# Nanobody design review: a YdbC family protein

The target is a YdbC family protein from Bacillota.

Target sequence: MPHTEKQNNDFKFEIVEKIGVLSTDGKGWRKEINLISFNGKTPLIDIRTWSPENRLGKGVTLNETAFNNLIQIIKNKY

Starting nanobody, numbered sequentially along the chain: EVQLVESGGGVVQPGGSLRLSCAASGSISGILFMAWYRQAPGKQRELVALITSSGKTLSADSVKGRFTISRVNAKDTVYLQMNSLRPEDTALYYCYMFRFAGDKLRGYWGQGTLVTVSS

Predicted complex (target, then binder):
């Protein structure tokens, strides 16, 4: 018997602000940076892929601390 | 430094209305959104509504149709019109601003204004 709760189909997201397209591959998949609210929660910086049909792909969200650390790490190293 | 000052909280009966306001001070640029959060006793702080620099709004499902966020374009002042208030809306309400301060993301919190909905 699985330990997990039944997954709810009410997953939702709202792109609060479109920030930019980082890359597009030869099949039309886009890697984008946006400000996204997942399930009504505080919007976060979101870096992920989107299909040509605008379906949500794999990615990562960055809270304020993580985003600022990303910037600082890059600036300090180079 | 950005300072946020909330006002408009108080005691109101169920079914009543309140209008919260939040004035931001300082020289402010790079705003991504301003928002209202609330925290009831024993609960986590939650997003109530936000408004982006372009005027797009998003509200929590629990307040849709009852609460409206708006802003005054010239002065980074936001309002929360709260109608049809219920006892479960009782909470400390916080103004929040999320912005780029230079190349850093920064969040700023007000001190909060108390809303009590009771007979």

All structures and binding outcomes described here were predicted by computer rather than measured.

## 1. Phe98Ser/Asp103Tyr

Phe98Ser/Asp103Tyr, both in CDR3, left computed binding about level with the starting design, which remained the baseline. Ser98 gave up the phenylalanine's packing on target Glu64. Tyr103 traded a salt bridge with target Lys75 for packing on Ile71 of the same helix, which may have offset the losses.

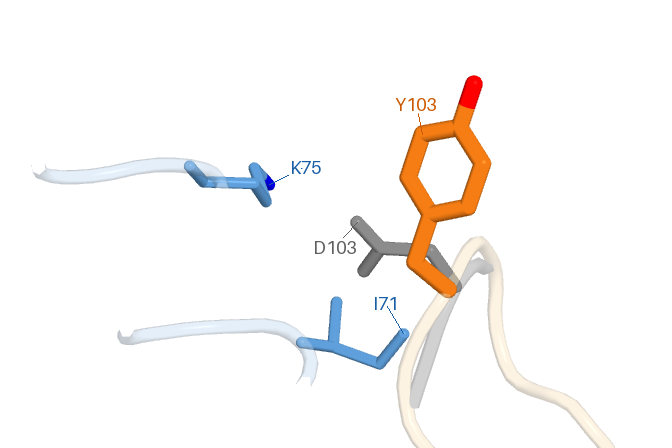
Asp103Tyr beside target Ile71 and Lys75, with the old side chain gray, the new one orange and target residues blue. These views use one predicted model apiece and draw its polar contacts as dashes; the description keeps to bonds found in a majority of the models.

## 2. Phe98Ser/Asp103Leu

Phe98Ser/Asp103Leu also scored alongside the baseline and was not kept. Leu103 only grazed the target helix. In CDR2, Lys56 lost its salt bridge to target Glu14, while Ser54 gained a hydrogen bond to target Glu17. Neither the Phe98 ring nor the Asp103 charge appeared essential.

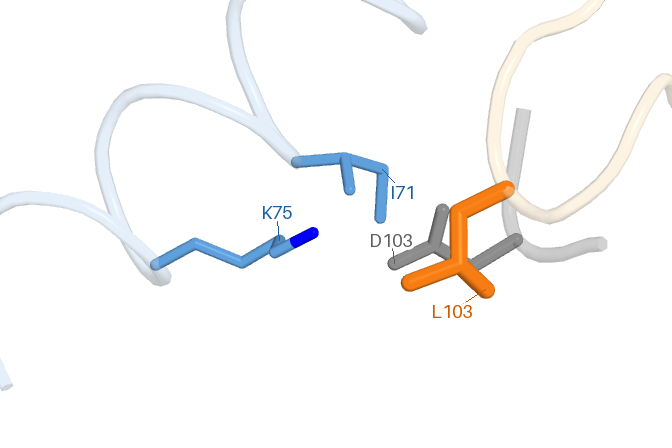
Asp103Leu with target Ile71 and Lys75.

## 3. Lys56Arg/Leu105Val

With Lys56Arg/Leu105Val, predicted binding held steady and the baseline stood. Arg56 preserved the salt bridge to target Glu14 and the hydrogen bond to the target's Ile15 backbone. In CDR3, the shorter Val105 packed on target Glu64 instead of Ile45, but kept the packing on Phe67 and the backbone hydrogen bond to Asn68. Both swaps conserved the original chemistry, probably explaining the tie.

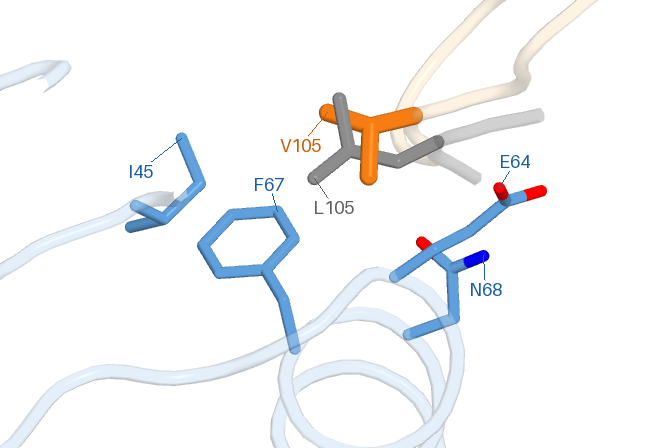
Leu105Val among target Ile45, Glu64, Phe67 and Asn68.

## 4. Asp103Asn/Leu105Ile

Asp103Asn/Leu105Ile made no real difference to the prediction and was set aside. Uncharged Asn103 could not form the salt bridge and merely brushed target Ile71 and Lys75. Ile105 behaved like valine, packing on target Glu64 and Phe67, which suggested that this position accepted several aliphatic shapes.

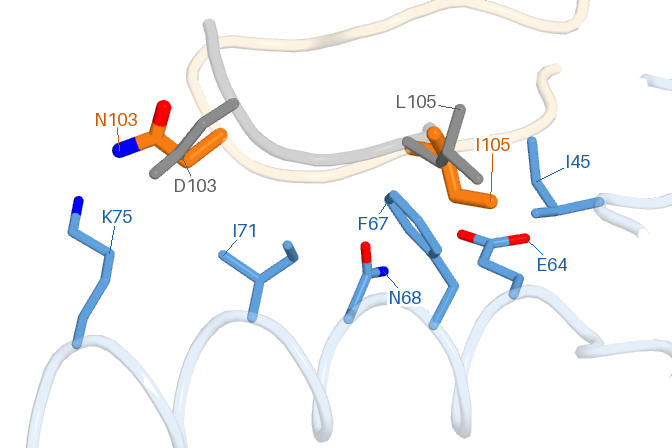
Leu105Ile and Asp103Asn with target Ile45, Glu64, Phe67, Asn68, Ile71 and Lys75.

## 5. Lys104Leu/Leu105His

Lys104Leu/Leu105His sent computed binding down, and the baseline stayed. The candidate had no reliable placement on the target, so its contacts could not be read. Lys104 had only skimmed target Asn68 and Gln72, whereas Leu105 had packed on target Ile45 and Phe67. A polar histidine may have suited that hydrophobic patch poorly, though the swaps were not tested separately.

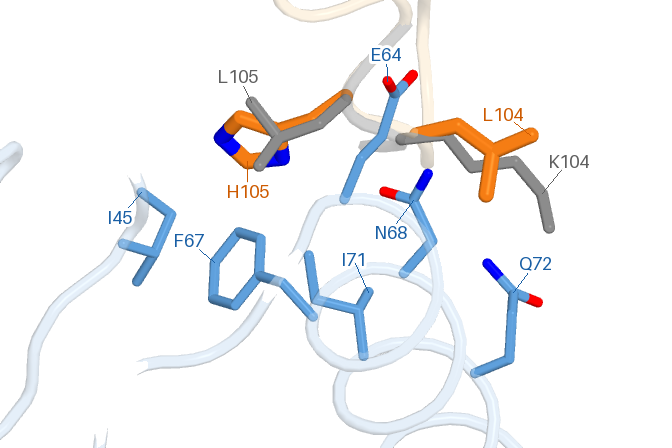
Leu105His and Lys104Leu with target Ile45, Glu64, Phe67, Asn68, Ile71 and Gln72.

## 6. Leu105Ile/Arg106Asn

Leu105Ile/Arg106Asn came out even in the prediction and was not adopted. Ile105 again packed on target Glu64 and Phe67. Arg106 had hardly reached target Glu64, and Asn106 was similarly peripheral, so removing the charge seemingly cost little.

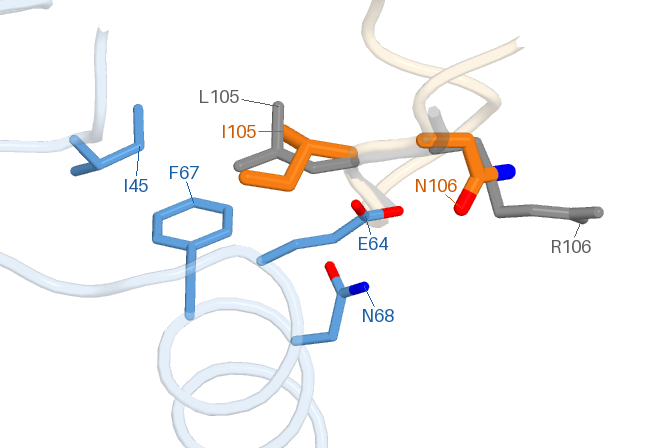
Leu105Ile and Arg106Asn with target Ile45, Glu64, Phe67 and Asn68.

## 7. Leu50Thr/Ser54Asp

The CDR2 pair Leu50Thr/Ser54Asp scored below the baseline and was dropped. No dependable binding position emerged. Leu50 had packed on target Pro43, which a smaller, more polar threonine might have covered less well. Ser54 had lain at the edge of target Glu17, where an aspartate could have been repelled.

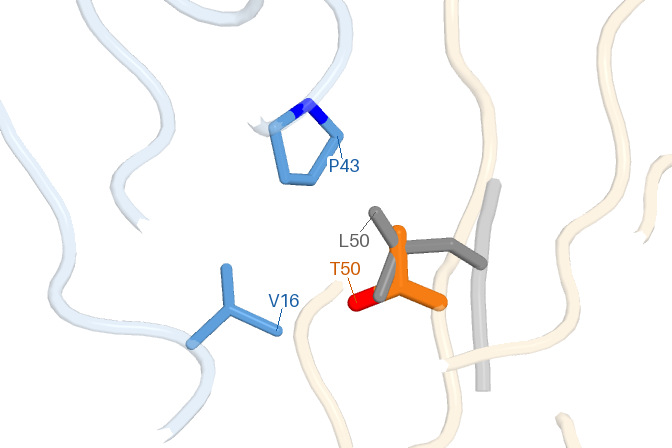
Leu50Thr with target Val16 and Pro43.

## 8. Leu32Phe/Leu50Phe

Leu32Phe/Leu50Phe came out behind in the prediction and was discarded. Its placement was also uncertain. Leu32, in CDR1, had made only glancing contact with target Leu35, while Leu50 had rested on target Pro43. Both swaps stayed hydrophobic, so the bulk or shape of either ring may have been the problem.

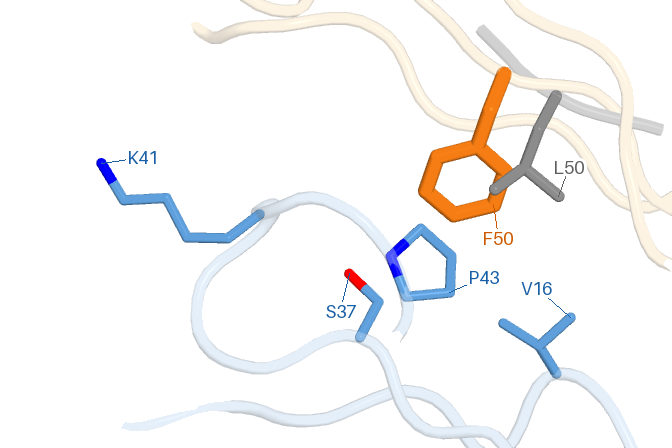
Leu50Phe with target Val16, Ser37, Lys41 and Pro43.

## 9. Thr52Ile/Asp103Met

Computed binding was essentially unchanged by Thr52Ile/Asp103Met, and so was the baseline. In CDR2, Ile52 packed on target Val16 and Glu17, which threonine had scarcely reached. Met103 replaced the salt bridge with packing on target Ile71 and Lys75, while binder Lys56 stopped packing on target Glu14. The added hydrophobic contact brought no net gain.

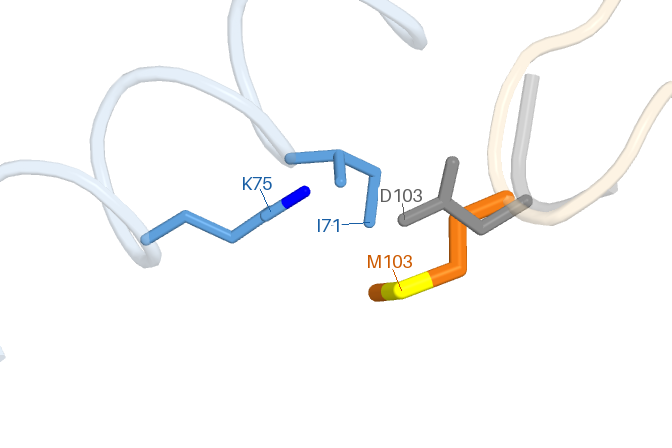
Asp103Met with target Ile71 and Lys75.

## 10. Phe33Ala/Asp103Ile

Phe33Ala/Asp103Ile lowered computed binding and was not carried forward. The prediction could not settle on a complex. Alanine removed the CDR1 ring that had packed on target Leu35 and Pro43, and isoleucine removed the salt bridge to target Lys75. Since position 103 had tolerated several uncharged residues, the missing ring was the likelier cause.

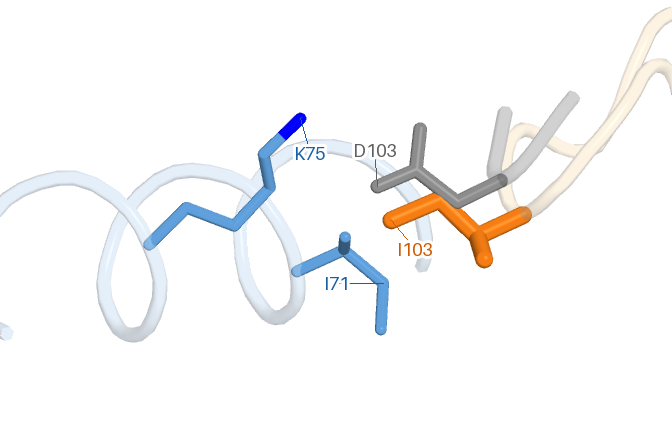
Asp103Ile with target Ile71 and Lys75.

## 11. Thr52Ser

Thr52Ser alone raised computed binding and became the baseline. Threonine had barely met the target strand at Val16 and Glu17. Serine packed on Val16 and hydrogen-bonded to its backbone and to Glu17. Nearby, binder Leu50 gained packing on target Val16 and binder Ser53 a hydrogen bond to target Glu17, although framework Tyr37 lost its packing on target Thr42.

Shedding the methyl group probably let the hydroxyl approach the strand more closely. That would also fit isoleucine, which added packing but had no hydroxyl to offer.

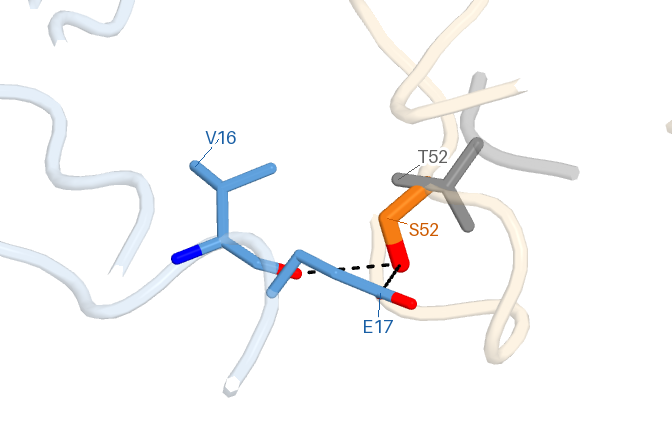
Thr52Ser with target Val16 and Glu17.

## 12. Ser53Asp/Gly107Ser

Ser53Asp/Gly107Ser scored above the Thr52Ser baseline and replaced it. In CDR3, Gly107 had been only loosely in contact with target Glu64 in that baseline, whereas Ser107 hydrogen-bonded to it through both backbone and side chain. In CDR2, Asp53 bonded to target Glu17 through its backbone, and Ser52 gained packing on the same glutamate.

A hydroxyl donor suits a carboxylate better than another acid does, making Ser107 a plausible contributor, but neither swap was isolated.

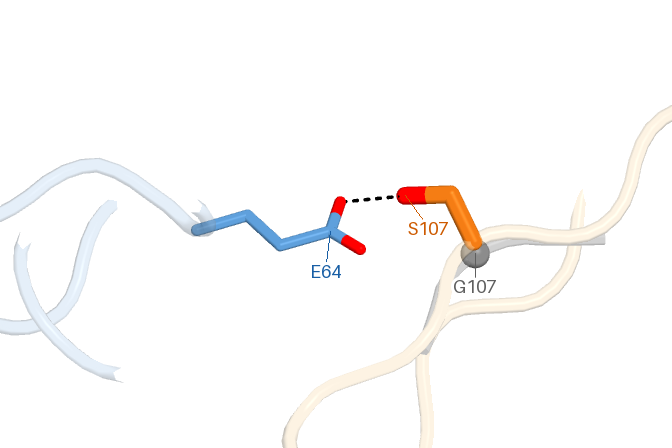
Gly107Ser with target Glu64.

## 13. Leu32Met/Leu105Asn

Computed binding went down sharply with Leu32Met/Leu105Asn, so the baseline held. Met32 packed on target Leu35 and Ile45, more than the leucine had managed. Asn105 kept contact with target Phe67 and added a hydrogen bond to Asn68, but lost the packing on Ile45 and Glu64. Binder Phe98 also left target Leu35.

The contacts alone did not explain so large a drop. Burying a polar amide against hydrophobic surface may have cost more than the new bond repaid.

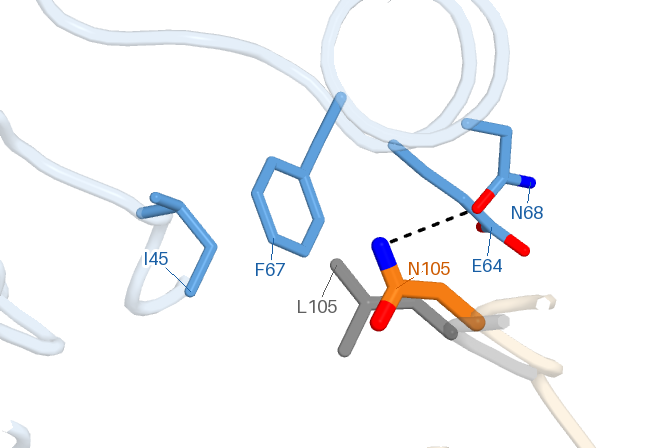
Leu105Asn with target Ile45, Glu64, Phe67 and Asn68.

## 14. Phe33Lys/Ser54Thr

Phe33Lys/Ser54Thr fell far behind in the prediction and was rejected. It had no trustworthy bound arrangement. Lysine put a charge where a ring had covered target Leu35 and Pro43. Ser54 had by now been hydrogen-bonding to target Glu17 through backbone and side chain, and threonine's methyl might have disturbed that fit. Either swap could have contributed.

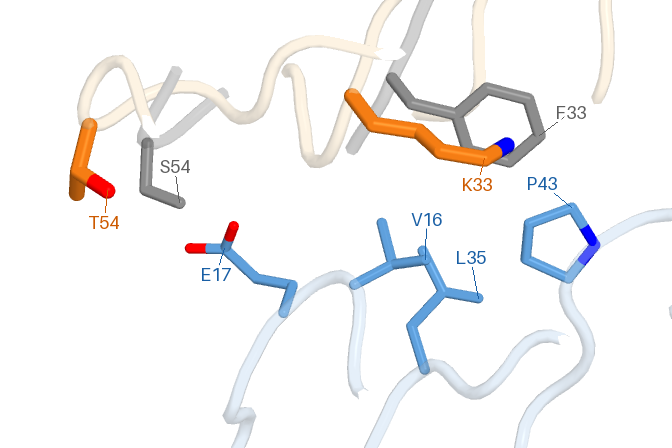
Phe33Lys and Ser54Thr with target Val16, Glu17, Leu35 and Pro43.

## 15. Leu58Ile/Lys104Arg

Leu58Ile/Lys104Arg roughly tied with the baseline in computed binding and was not retained. Ile58, in CDR2, packed on target Glu14 as leucine had. Lys104 had packed only on target Asn68, while arginine also reached Ile71 and hydrogen-bonded to Gln72. Its positive charge lay near target Lys75, however, which may have cancelled the benefit.

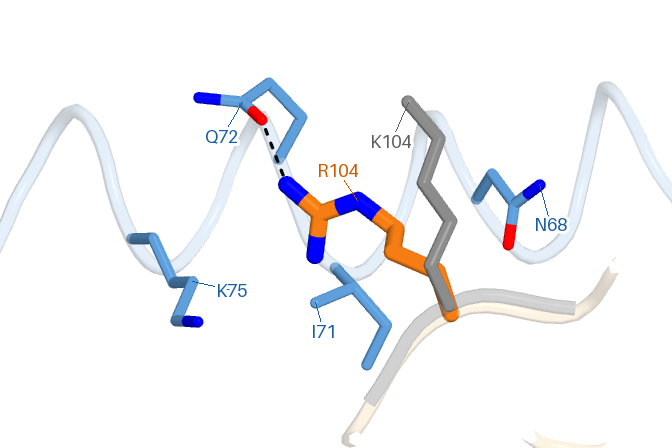
Lys104Arg with target Asn68, Ile71, Gln72 and Lys75.

## 16. Phe33Tyr/Lys104Tyr

Phe33Tyr/Lys104Tyr came out ahead in the prediction and became the baseline. Tyr33 preserved the aromatic packing on target Leu35 and Pro43. Tyr104 extended the lysine's contact from target Asn68 to Ile71 and Gln72, with a hydrogen bond to Gln72. It thus matched arginine's reach without bringing a charge near target Lys75. That offered a reasonable explanation, although the share owed to Tyr33 remained unknown.

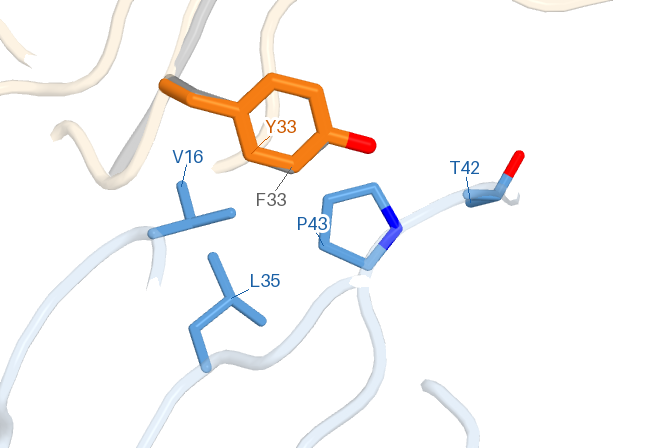
Phe33Tyr with target Val16, Leu35, Thr42 and Pro43.

## 17. Ser54Glu/Leu105Asn

Ser54Glu/Leu105Asn scored far below the baseline and was not kept. No convincing complex was predicted. Glu54 replaced a hydrogen-bond donor to target Glu17 with a like charge, and Asn105 again removed the leucine that had packed on target Ile45, Glu64 and Phe67. Both candidates containing Asn105 dropped steeply, implicating it without clearing the accompanying swaps.

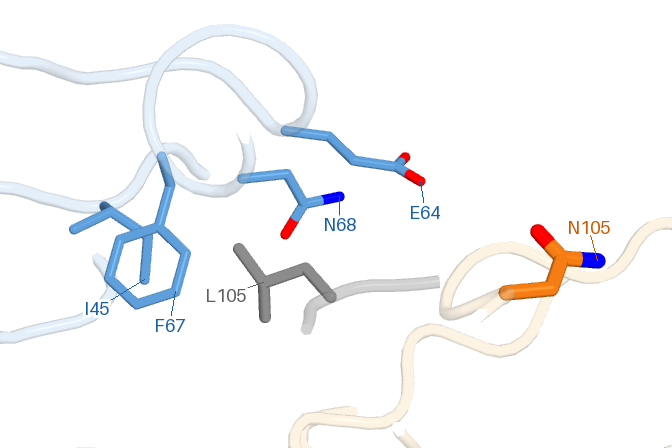
Leu105Asn, with the variant laid onto the earlier design's pose, beside target Ile45, Glu64, Phe67 and Asn68.

## The best design and what the target favors

Candidate 16 was the best design, carrying Phe33Tyr/Thr52Ser/Ser53Asp/Lys104Tyr/Gly107Ser. Its computed binding was far above that of the starting nanobody, and its interface was predicted with confidence.

Final sequence: EVQLVESGGGVVQPGGSLRLSCAASGSISGILYMAWYRQAPGKQRELVALISDSGKTLSADSVKGRFTISRVNAKDTVYLQMNSLRPEDTALYYCYMFRFAGDYLRSYWGQGTLVTVSS

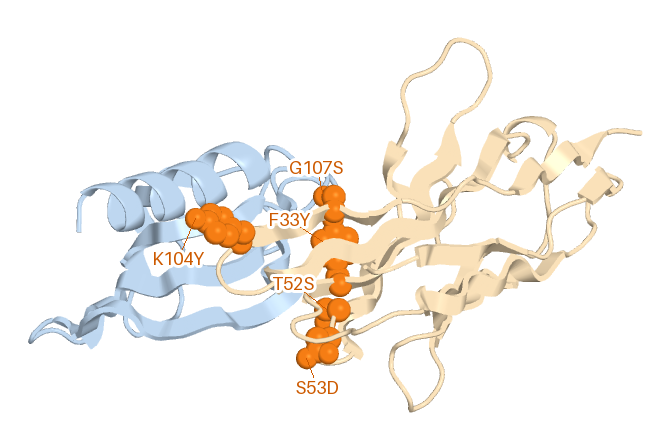
The whole final complex, with the target pale blue, the binder pale orange and side chains that differ from the start as orange spheres.

The predictions favored hydrophobic side chains at the core of the interface: an aromatic ring at binder position 33 over target Leu35 and Pro43, leucine at 50 against target Val16 and Pro43, and an aliphatic residue at 105 against target Phe67. Leucine, isoleucine and valine all served at 105.

Around that core, they favored hydroxyl groups. Binder Ser52 and Ser54 engaged the target strand at Val16 and Glu17, Ser107 met target Glu64, and Tyr104 lay along the helix to target Gln72. Only Ser52 was shown to help on its own. Binder Tyr37, Asp61 and Phe100 contacted target Thr42, Lys12 and Phe67 respectively but were never varied. Positions 98, 103 and 106 were more forgiving, and 56 and 58 accepted conservative swaps.

The predictions argued against alanine or lysine at binder position 33, threonine or phenylalanine at 50, and polar residues at 105. Larger residues at 32, and acids or threonine at 54, also appeared only in candidates that scored lower. All these cautions came from paired swaps, and the firmest was to keep position 105 hydrophobic.